The starting design, a 63-residue minibinder, sat against a dTTP/UTP pyrophosphatase from Lentisphaerota, pairing one of its strands with a target strand and laying others against a neighbouring helix. Every structure and outcome here was computed, and none was measured.

Target sequence: MPCMRKLILASASARRRYLLLEMGVPFELAPADVAEISDAVYAPNVSFLNAIAKAEKIASERPLELVLGADTVIELGGHILGKPNDDAHAAEMLALLSGREHFVVTAVCLRRLSDSVFCLFGEATRVRFKRLSRELIAEYLRKVHTLDKAGAYAIQEHGDMIVERIDGPLDNVIGLPCDKLGKALRALRFIS

Starting design: MRRRRDDDDFYFFPILIRRPDGEVVVDPDDLEPDDDDDVATLKIRTSDGAEFTKTVTRRPARR

Folding the sequences together gives this model.
């Protein structure tokens, strides 16, 4: 078989893997284990710095490969919502988001060290939650594993229980801004 | 309904690309900040010593 160029996905996220498969971009997994930040003066900068750190880590180990690092944050009223510590914390996060609008920001860094390729972009999607009762929150948490998800939710898993409205790209909320990723990969002549 | 959704604040983030030949390309769909926008800059030094500046812009809600 001819040697296909493969993107290195520096992420453990099954959702990002799914999105790359749907885009038809060949890839290999190499999850990055980096110390992530959870606070910055300007909330979207958290996602950009973390995406860079993940891409740089794997690119240093694989300098000839094009590496994709990504990070997703939830921003509510200027504050970052991270991953819940336990189910009680997840319920508190969902209650905090109830009836309000927040931003989902995903940043992507594409990096190839051998020829100094560096690409950085991001996308923000506004999400409004329905008003959520304590009973609905409990039911949602029985159906959805949320401890590995920022803001204690996954829009693809029973999203109609909790989301009222989205303004912006849905795939960005899932884990990657695919339109911008496609533009960036074409600009790098990695895909046609 | 009381307010139009297009009056709401939003973020925009231009794509920054540095190609092997040193050319820097920005997505042509990028918005330009105006005087009312909140603009933050992120200074980046990559592991090979290159330096980049990335802007993050929040456009406030329309009055």
């Amino acid at each position: 078989m001819p040697c296909m160029r493969k993107l290195i996905l520096a992420s453990a996220s099954a959702r990002r893997r799914y999105l790359l498969l749907e885009m038809g971009v060949p890839f290999e997994l190499a999850p990055a284990d980096v110390a992530e930040i959870s606070d910055a003066v300007y909330a979207p900068n958290v996602s950009f710095l973390n995406a860079i750190a993940k891409a740089e880590k794997i690119a240093s180990e694989r300098p000839l490969e094009l590496v994709l690092g990504a990070d997703t944050v939830i921003e509510l009223g200027g504050h970052i919502l991270g991953k819940p510590n336990d189910d009680a914390h997840a319920a508190e996060m969902l209650a905090l988001l109830s009836g309000r609008e927040h931003f989902v920001v995903t940043a992507v860094c594409l990096r190839r060290l051998s020829d100094s390729v560096f690409c950085l972009f991001g996308e923000a999607t506004r999400v409004r939650f329905k008003r959520l009762s304590r009973e609905l929150i409990a039911e949602y948490l029985r159906k959805v594993h949320t401890l590995d998800k920022a803001g204690a939710y996954a829009i693809q898993e029973h999203g109609d229980m909790i989301v009222e409205r989205i303004d912006g790209p849905l795939d960005n909320v899932i884990g990657l801004p695919c339109d911008k990723l496609g533009k960036a990969l074409r600009a790098l002549r990695f895909i046609s | 309904m009381r307010r139009r959704r297009d009056d709401d604040d939003f973020y925009f983030f231009p794509i920054l690309i540095r190609r092997p030949d040193g050319e820097v390309v920005v997505d042509p769909d990028d918005l330009e900040p105006d005087d009312d926008d909140d603009v933050a800059t992120l200074k980046i030094r990559t592991s090979d010593g290159a330096e980049f500046t990335k802007t993050v812009t929040r456009r406030p809600a329309r009055r």

Binder L16 and R18 made the strand pairing through backbone hydrogen bonds to target L120 and F118. Binder F13 nestled among target P44, F48, V105 and G122 to A124, with binder Y11 nearby.

## Variant 1: D9G+R19L

D9G+R19L ranked worse than the start. Glycine gave up the binder loop's salt bridge and backbone hydrogen bond to target R126, while leucine lost a hydrogen bond to the backbone of target A187. Either loss may have mattered.

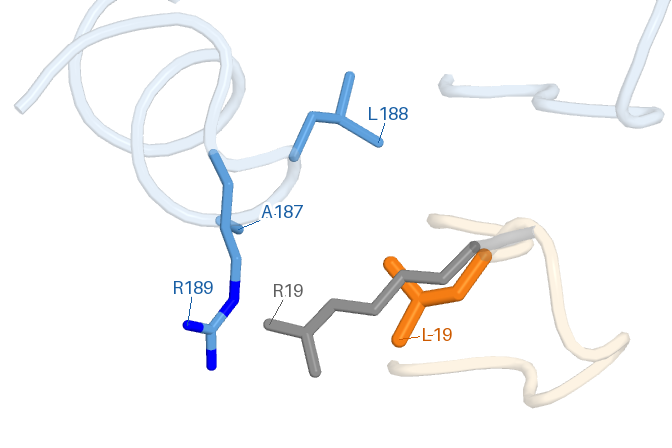
R19L near target A187, L188 and R189, with the old side chain gray, the new one orange and target residues blue. In every panel, a dashed line is a polar contact in that particular model; the description keeps to bonds found in a majority of the models.

## Variant 2: D9P+V56T

D9P+V56T was also inferior by the score. Proline, lacking both a charge and a backbone NH, only grazed target R126. Threonine kept valine's contacts with target Y42 and F48, but not P44.

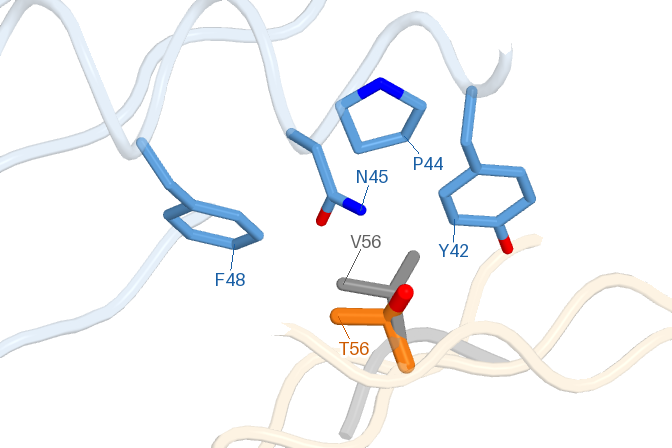
V56T beside target Y42, P44 and F48.

## Variant 3: I44K+F52M

I44K+F52M ranked far worse. Both original strand residues had rested on target F118, and the variant could not be placed reliably. Burying lysine's charge in a hydrophobic patch is a plausible cause, though methionine may have contributed.

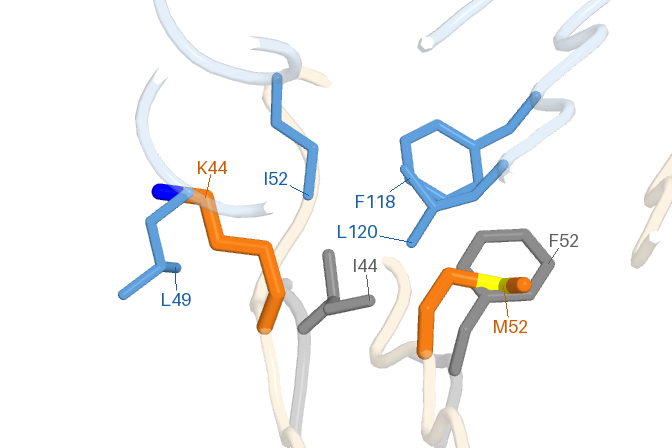
I44K+F52M near target I52, F118 and L120.

## Variant 4: D27L+K54M

D27L+K54M ranked better and became the best design so far. Leucine brushed target A187, where aspartate had made no lasting contact. Methionine lay against target L120, while lysine had touched both L120 and F48. Shedding charge beside nonpolar surface may have helped at either position.

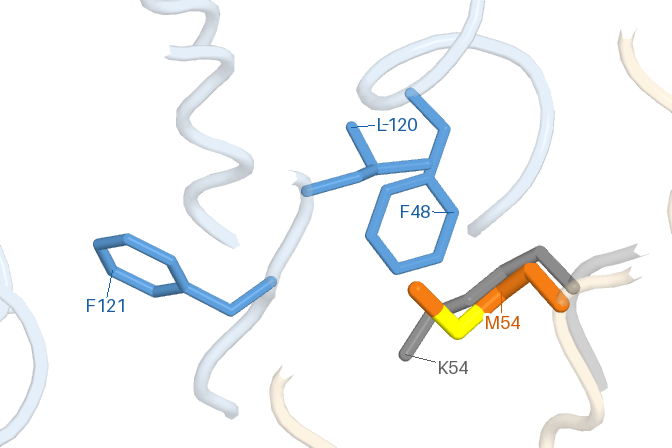
K54M beside target F48 and L120.

## Variant 5: R18F+R19I

By the score, R18F+R19I was far inferior. The arginines, on the pairing strand, had hydrogen-bonded to the target backbone at S116, F118 and A187. Their hydrophobic replacements yielded no trustworthy complex, leaving the cause uncertain.

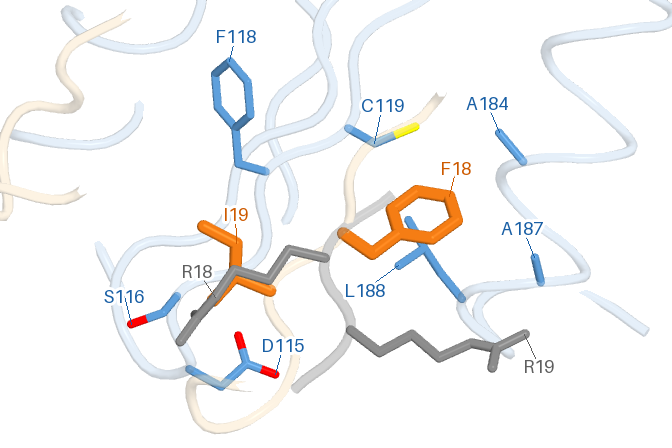
R18F+R19I near target S116, F118 and A187.

## Variant 6: I15P+R18M

I15P+R18M ranked far worse, again without a reliable placement. Binder I15 had leaned on target F121 and K180. Proline fits strands poorly and may have distorted the pairing, but it was not tested alone.

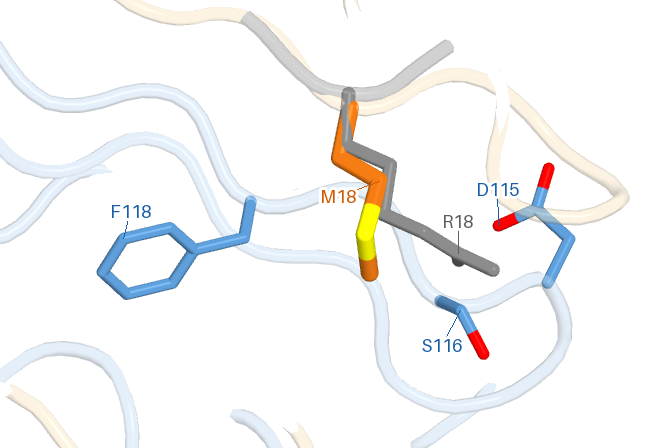
R18M near target S116 and F118.

## Variant 7: R18Q+A40N

R18Q+A40N was superior by the score, and both mutations were carried forward. Glutamine preserved arginine's hydrogen bonds to target S116 and F118 without the charge. Asparagine stayed against target Y42 and added a hydrogen bond to target N45, which alanine's methyl group cannot make. Either change could explain the gain.

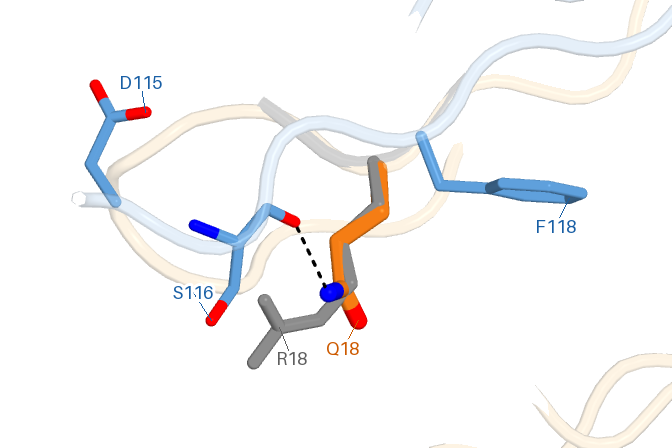
R18Q beside target S116 and F118.

## Variant 8: Q18R+R19L+N40S

Q18R+R19L+N40S ranked about level with the best design so far and was not kept. Arginine held the same bonds as glutamine, while the other mutations dropped hydrogen bonds to target A187 and N45. Neither bond seemed essential here.

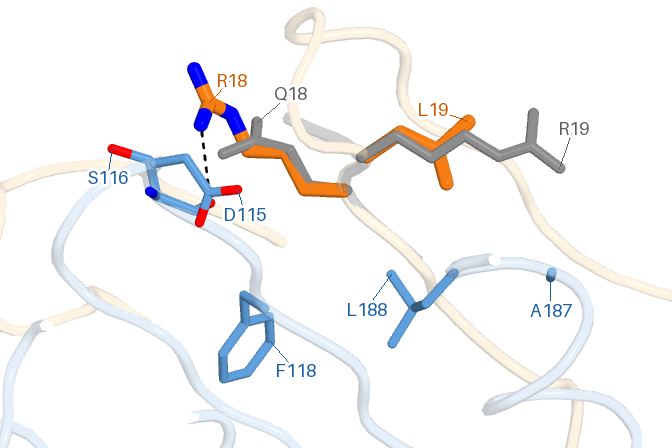
Q18R+R19L near target S116, F118 and A187.

## Variant 9: L16F+V56T

L16F+V56T ranked worse. Phenylalanine retained the backbone bond to target L120 and added packing against target F118, and threonine gained a hydrogen bond to target Y42. These added contacts do not explain the decline, although binder D8 did lose packing against target R126.

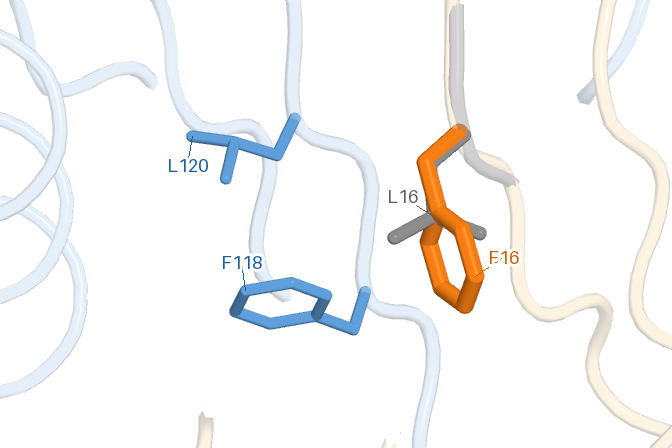
L16F beside target F118 and L120.

## Variant 10: F13N+P20Y

F13N+P20Y proved far inferior by the score. Asparagine kept a backbone bond to target K180, but of the ring's broad packing only the contact with target G122 survived. Tyrosine touched target D115 but lost proline's contact with target V117. The emptied hydrophobic pocket is the likelier cause.

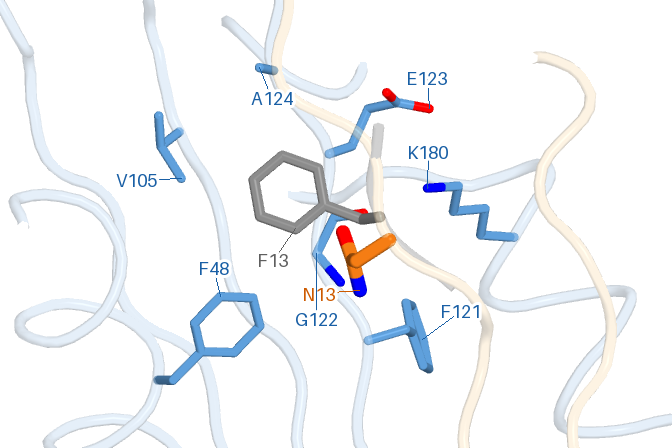
F13N among target F48, V105, G122 and K180.

## Variant 11: Y11V+D48W

With Y11V+D48W, the design ranked far worse. The smaller valine no longer reached target Y42 or P44. Tryptophan found packing, but sacrificed aspartate's salt bridge to target R111 and hydrogen bond to target S116. Bulk apparently could not offset these losses.

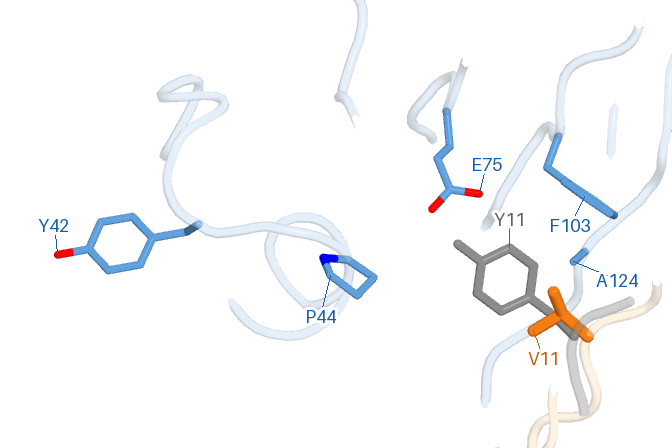
Y11V near target Y42, P44 and F103.

## Variant 12: I15Q+Q18Y+T46V

I15Q+Q18Y+T46V ranked far worse. Glutamine kept isoleucine's partners and bonded to the backbone of target K180, tyrosine traded the bond to target S116 for packing against F118, and valine added contact with target E56. The contacts offer no clear explanation, though a polar group beside target F121 could be costly.

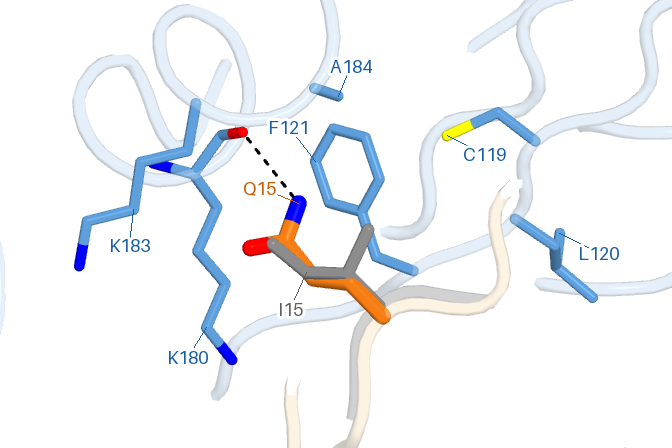
I15Q near target F121 and K180.

## Variant 13: F10N+Y11H+F13Y

F10N+Y11H+F13Y was inferior by the score. Position 10 remained peripheral, histidine lost tyrosine's firm packing, and binder Y13 left the pocket. Binder F12 instead met target P44, V105 and G122, suggesting that the segment shifted to keep a nonpolar ring there.

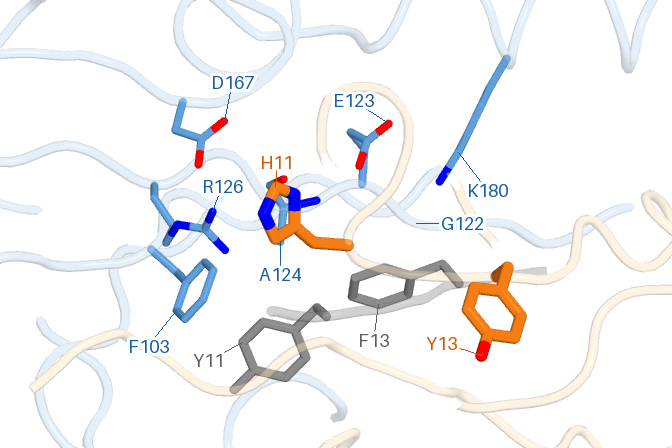
Y11H+F13Y near target F103, G122 and A124.

## Variant 14: Y11F+P20V+D48E

Y11F+P20V+D48E ranked far worse. Glutamate maintained the bonds to target R111 and S116, but binder positions 11 and 20 both lost steady contact with the target. Tyrosine's hydroxyl or proline's rigidity may have held those parts in place.

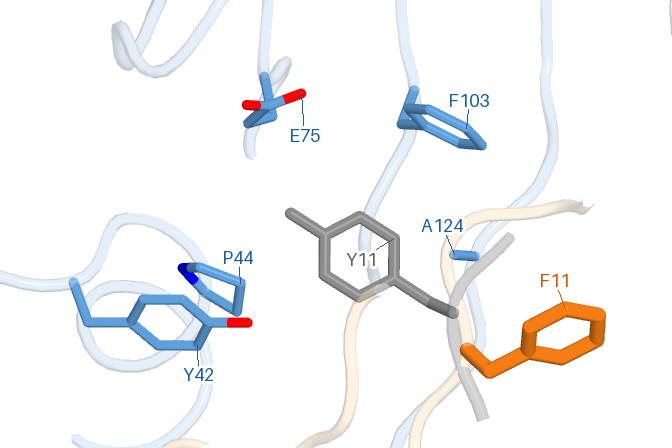
Y11F near target P44, E75 and F103.

## Variant 15: P28D+V56T+R58F

P28D+V56T+R58F ranked better, becoming the best design so far. Aspartate gave an idle loop position a salt bridge to target K183, and threonine hydrogen-bonded to target Y42. Phenylalanine exchanged a salt bridge with target E75 for aromatic packing against target F103. V56T had appeared in two inferior variants, so its partners here may have mattered more.

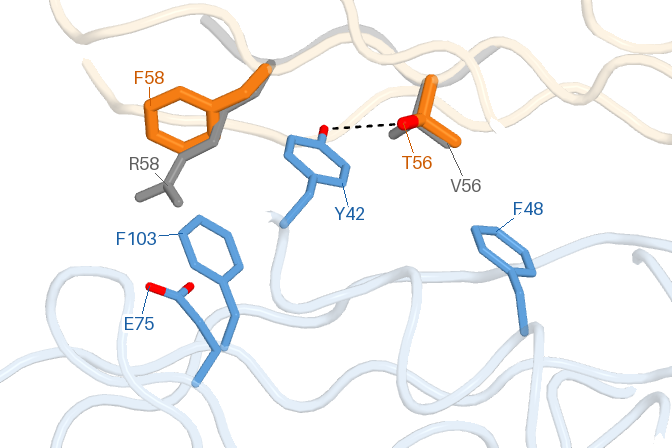
V56T+R58F beside target Y42, F48, E75 and F103.

## Variant 16: F10A+Y11N+Q18V

F10A+Y11N+Q18V ranked worse. Binder Y11 had packed broadly and hydrogen-bonded to target E75, whereas asparagine merely skimmed target F103 and A124. Alanine lost only faint contacts, and valine kept the strand pairing but not the bond to target S116. Losing the tyrosine probably contributed.

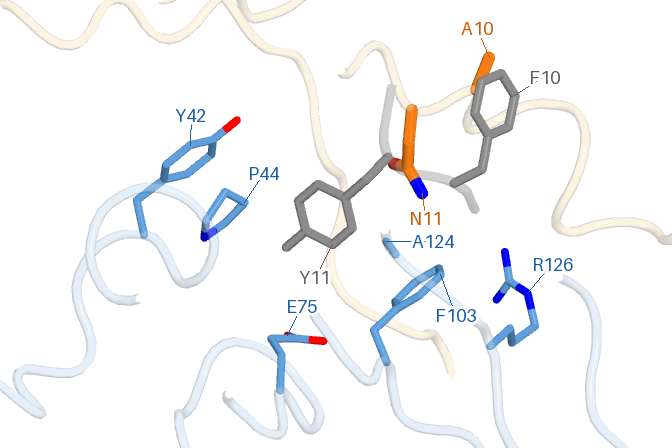
F10A+Y11N near target E75, F103 and R126.

## Variant 17: R3S+F10L+R19Q

R3S+F10L+R19Q left the ranking essentially unchanged and was not adopted. Binder positions 3 and 10 had hardly engaged the target, and glutamine reproduced arginine's hydrogen bond to target A187.

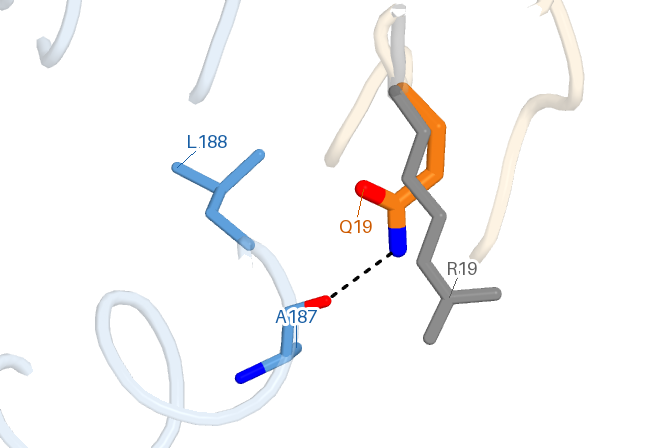
R19Q beside target A187 and L188.

## Variant 18: D9G+Q18M

D9G+Q18M was comparable by the score, so the best design so far stayed. Glycine lost packing against target F103, and methionine lost the hydrogen bond to target S116. Their backbone bonds to target R126 and F118 survived, and may have mattered more than the side chains.

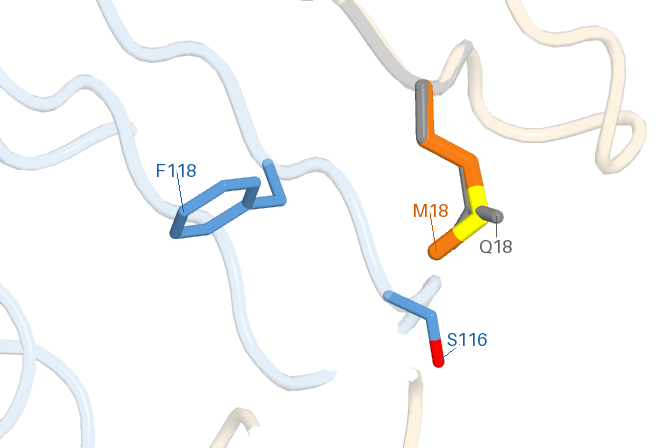
Q18M beside target S116 and F118.

## What this target wants

The overall best was variant 15, which carried R18Q+D27L+P28D+A40N+K54M+V56T+R58F. It ranked far better than the start and had a confidently predicted interface.

Final design: MRRRRDDDDFYFFPILIQRPDGEVVVLDDDLEPDDDDDVNTLKIRTSDGAEFTMTTTFRPARR

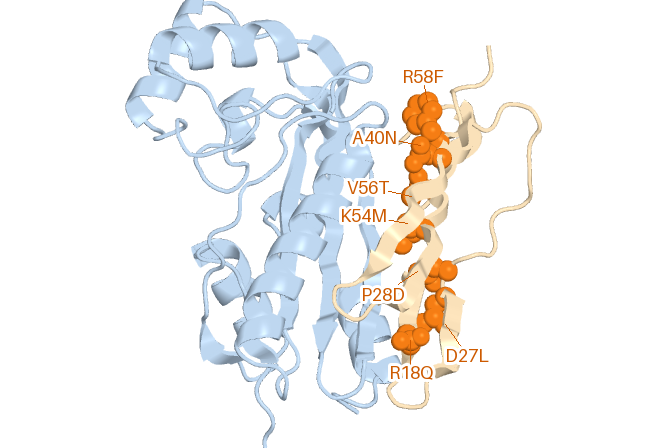
The final complex, with the target pale blue, the binder pale orange and side chains changed from the start as orange spheres.

The predictions favor a binder strand whose backbone pairs with target L120 and F118 through positions 16 and 18, flanked by hydrophobic I15 and I17. Position 18 accepted arginine, glutamine or methionine. They also favor binder F13 in the pocket by target F48 and V105, Y11 against target F103, and nonpolar I44 and F52 over target F118.

Around that core, the preferred design placed binder D48 and D28 opposite target R111 and K183, small polar N40 and T56 by target N45 and Y42, and hydrophobic side chains at 27, 54 and 58. Since mutations always came in groups, these individual preferences remain inferences. The predictions argue against replacing binder Y11, F13 or P20, putting proline in the pairing strand, or bringing charge into the hydrophobic patch at position 44.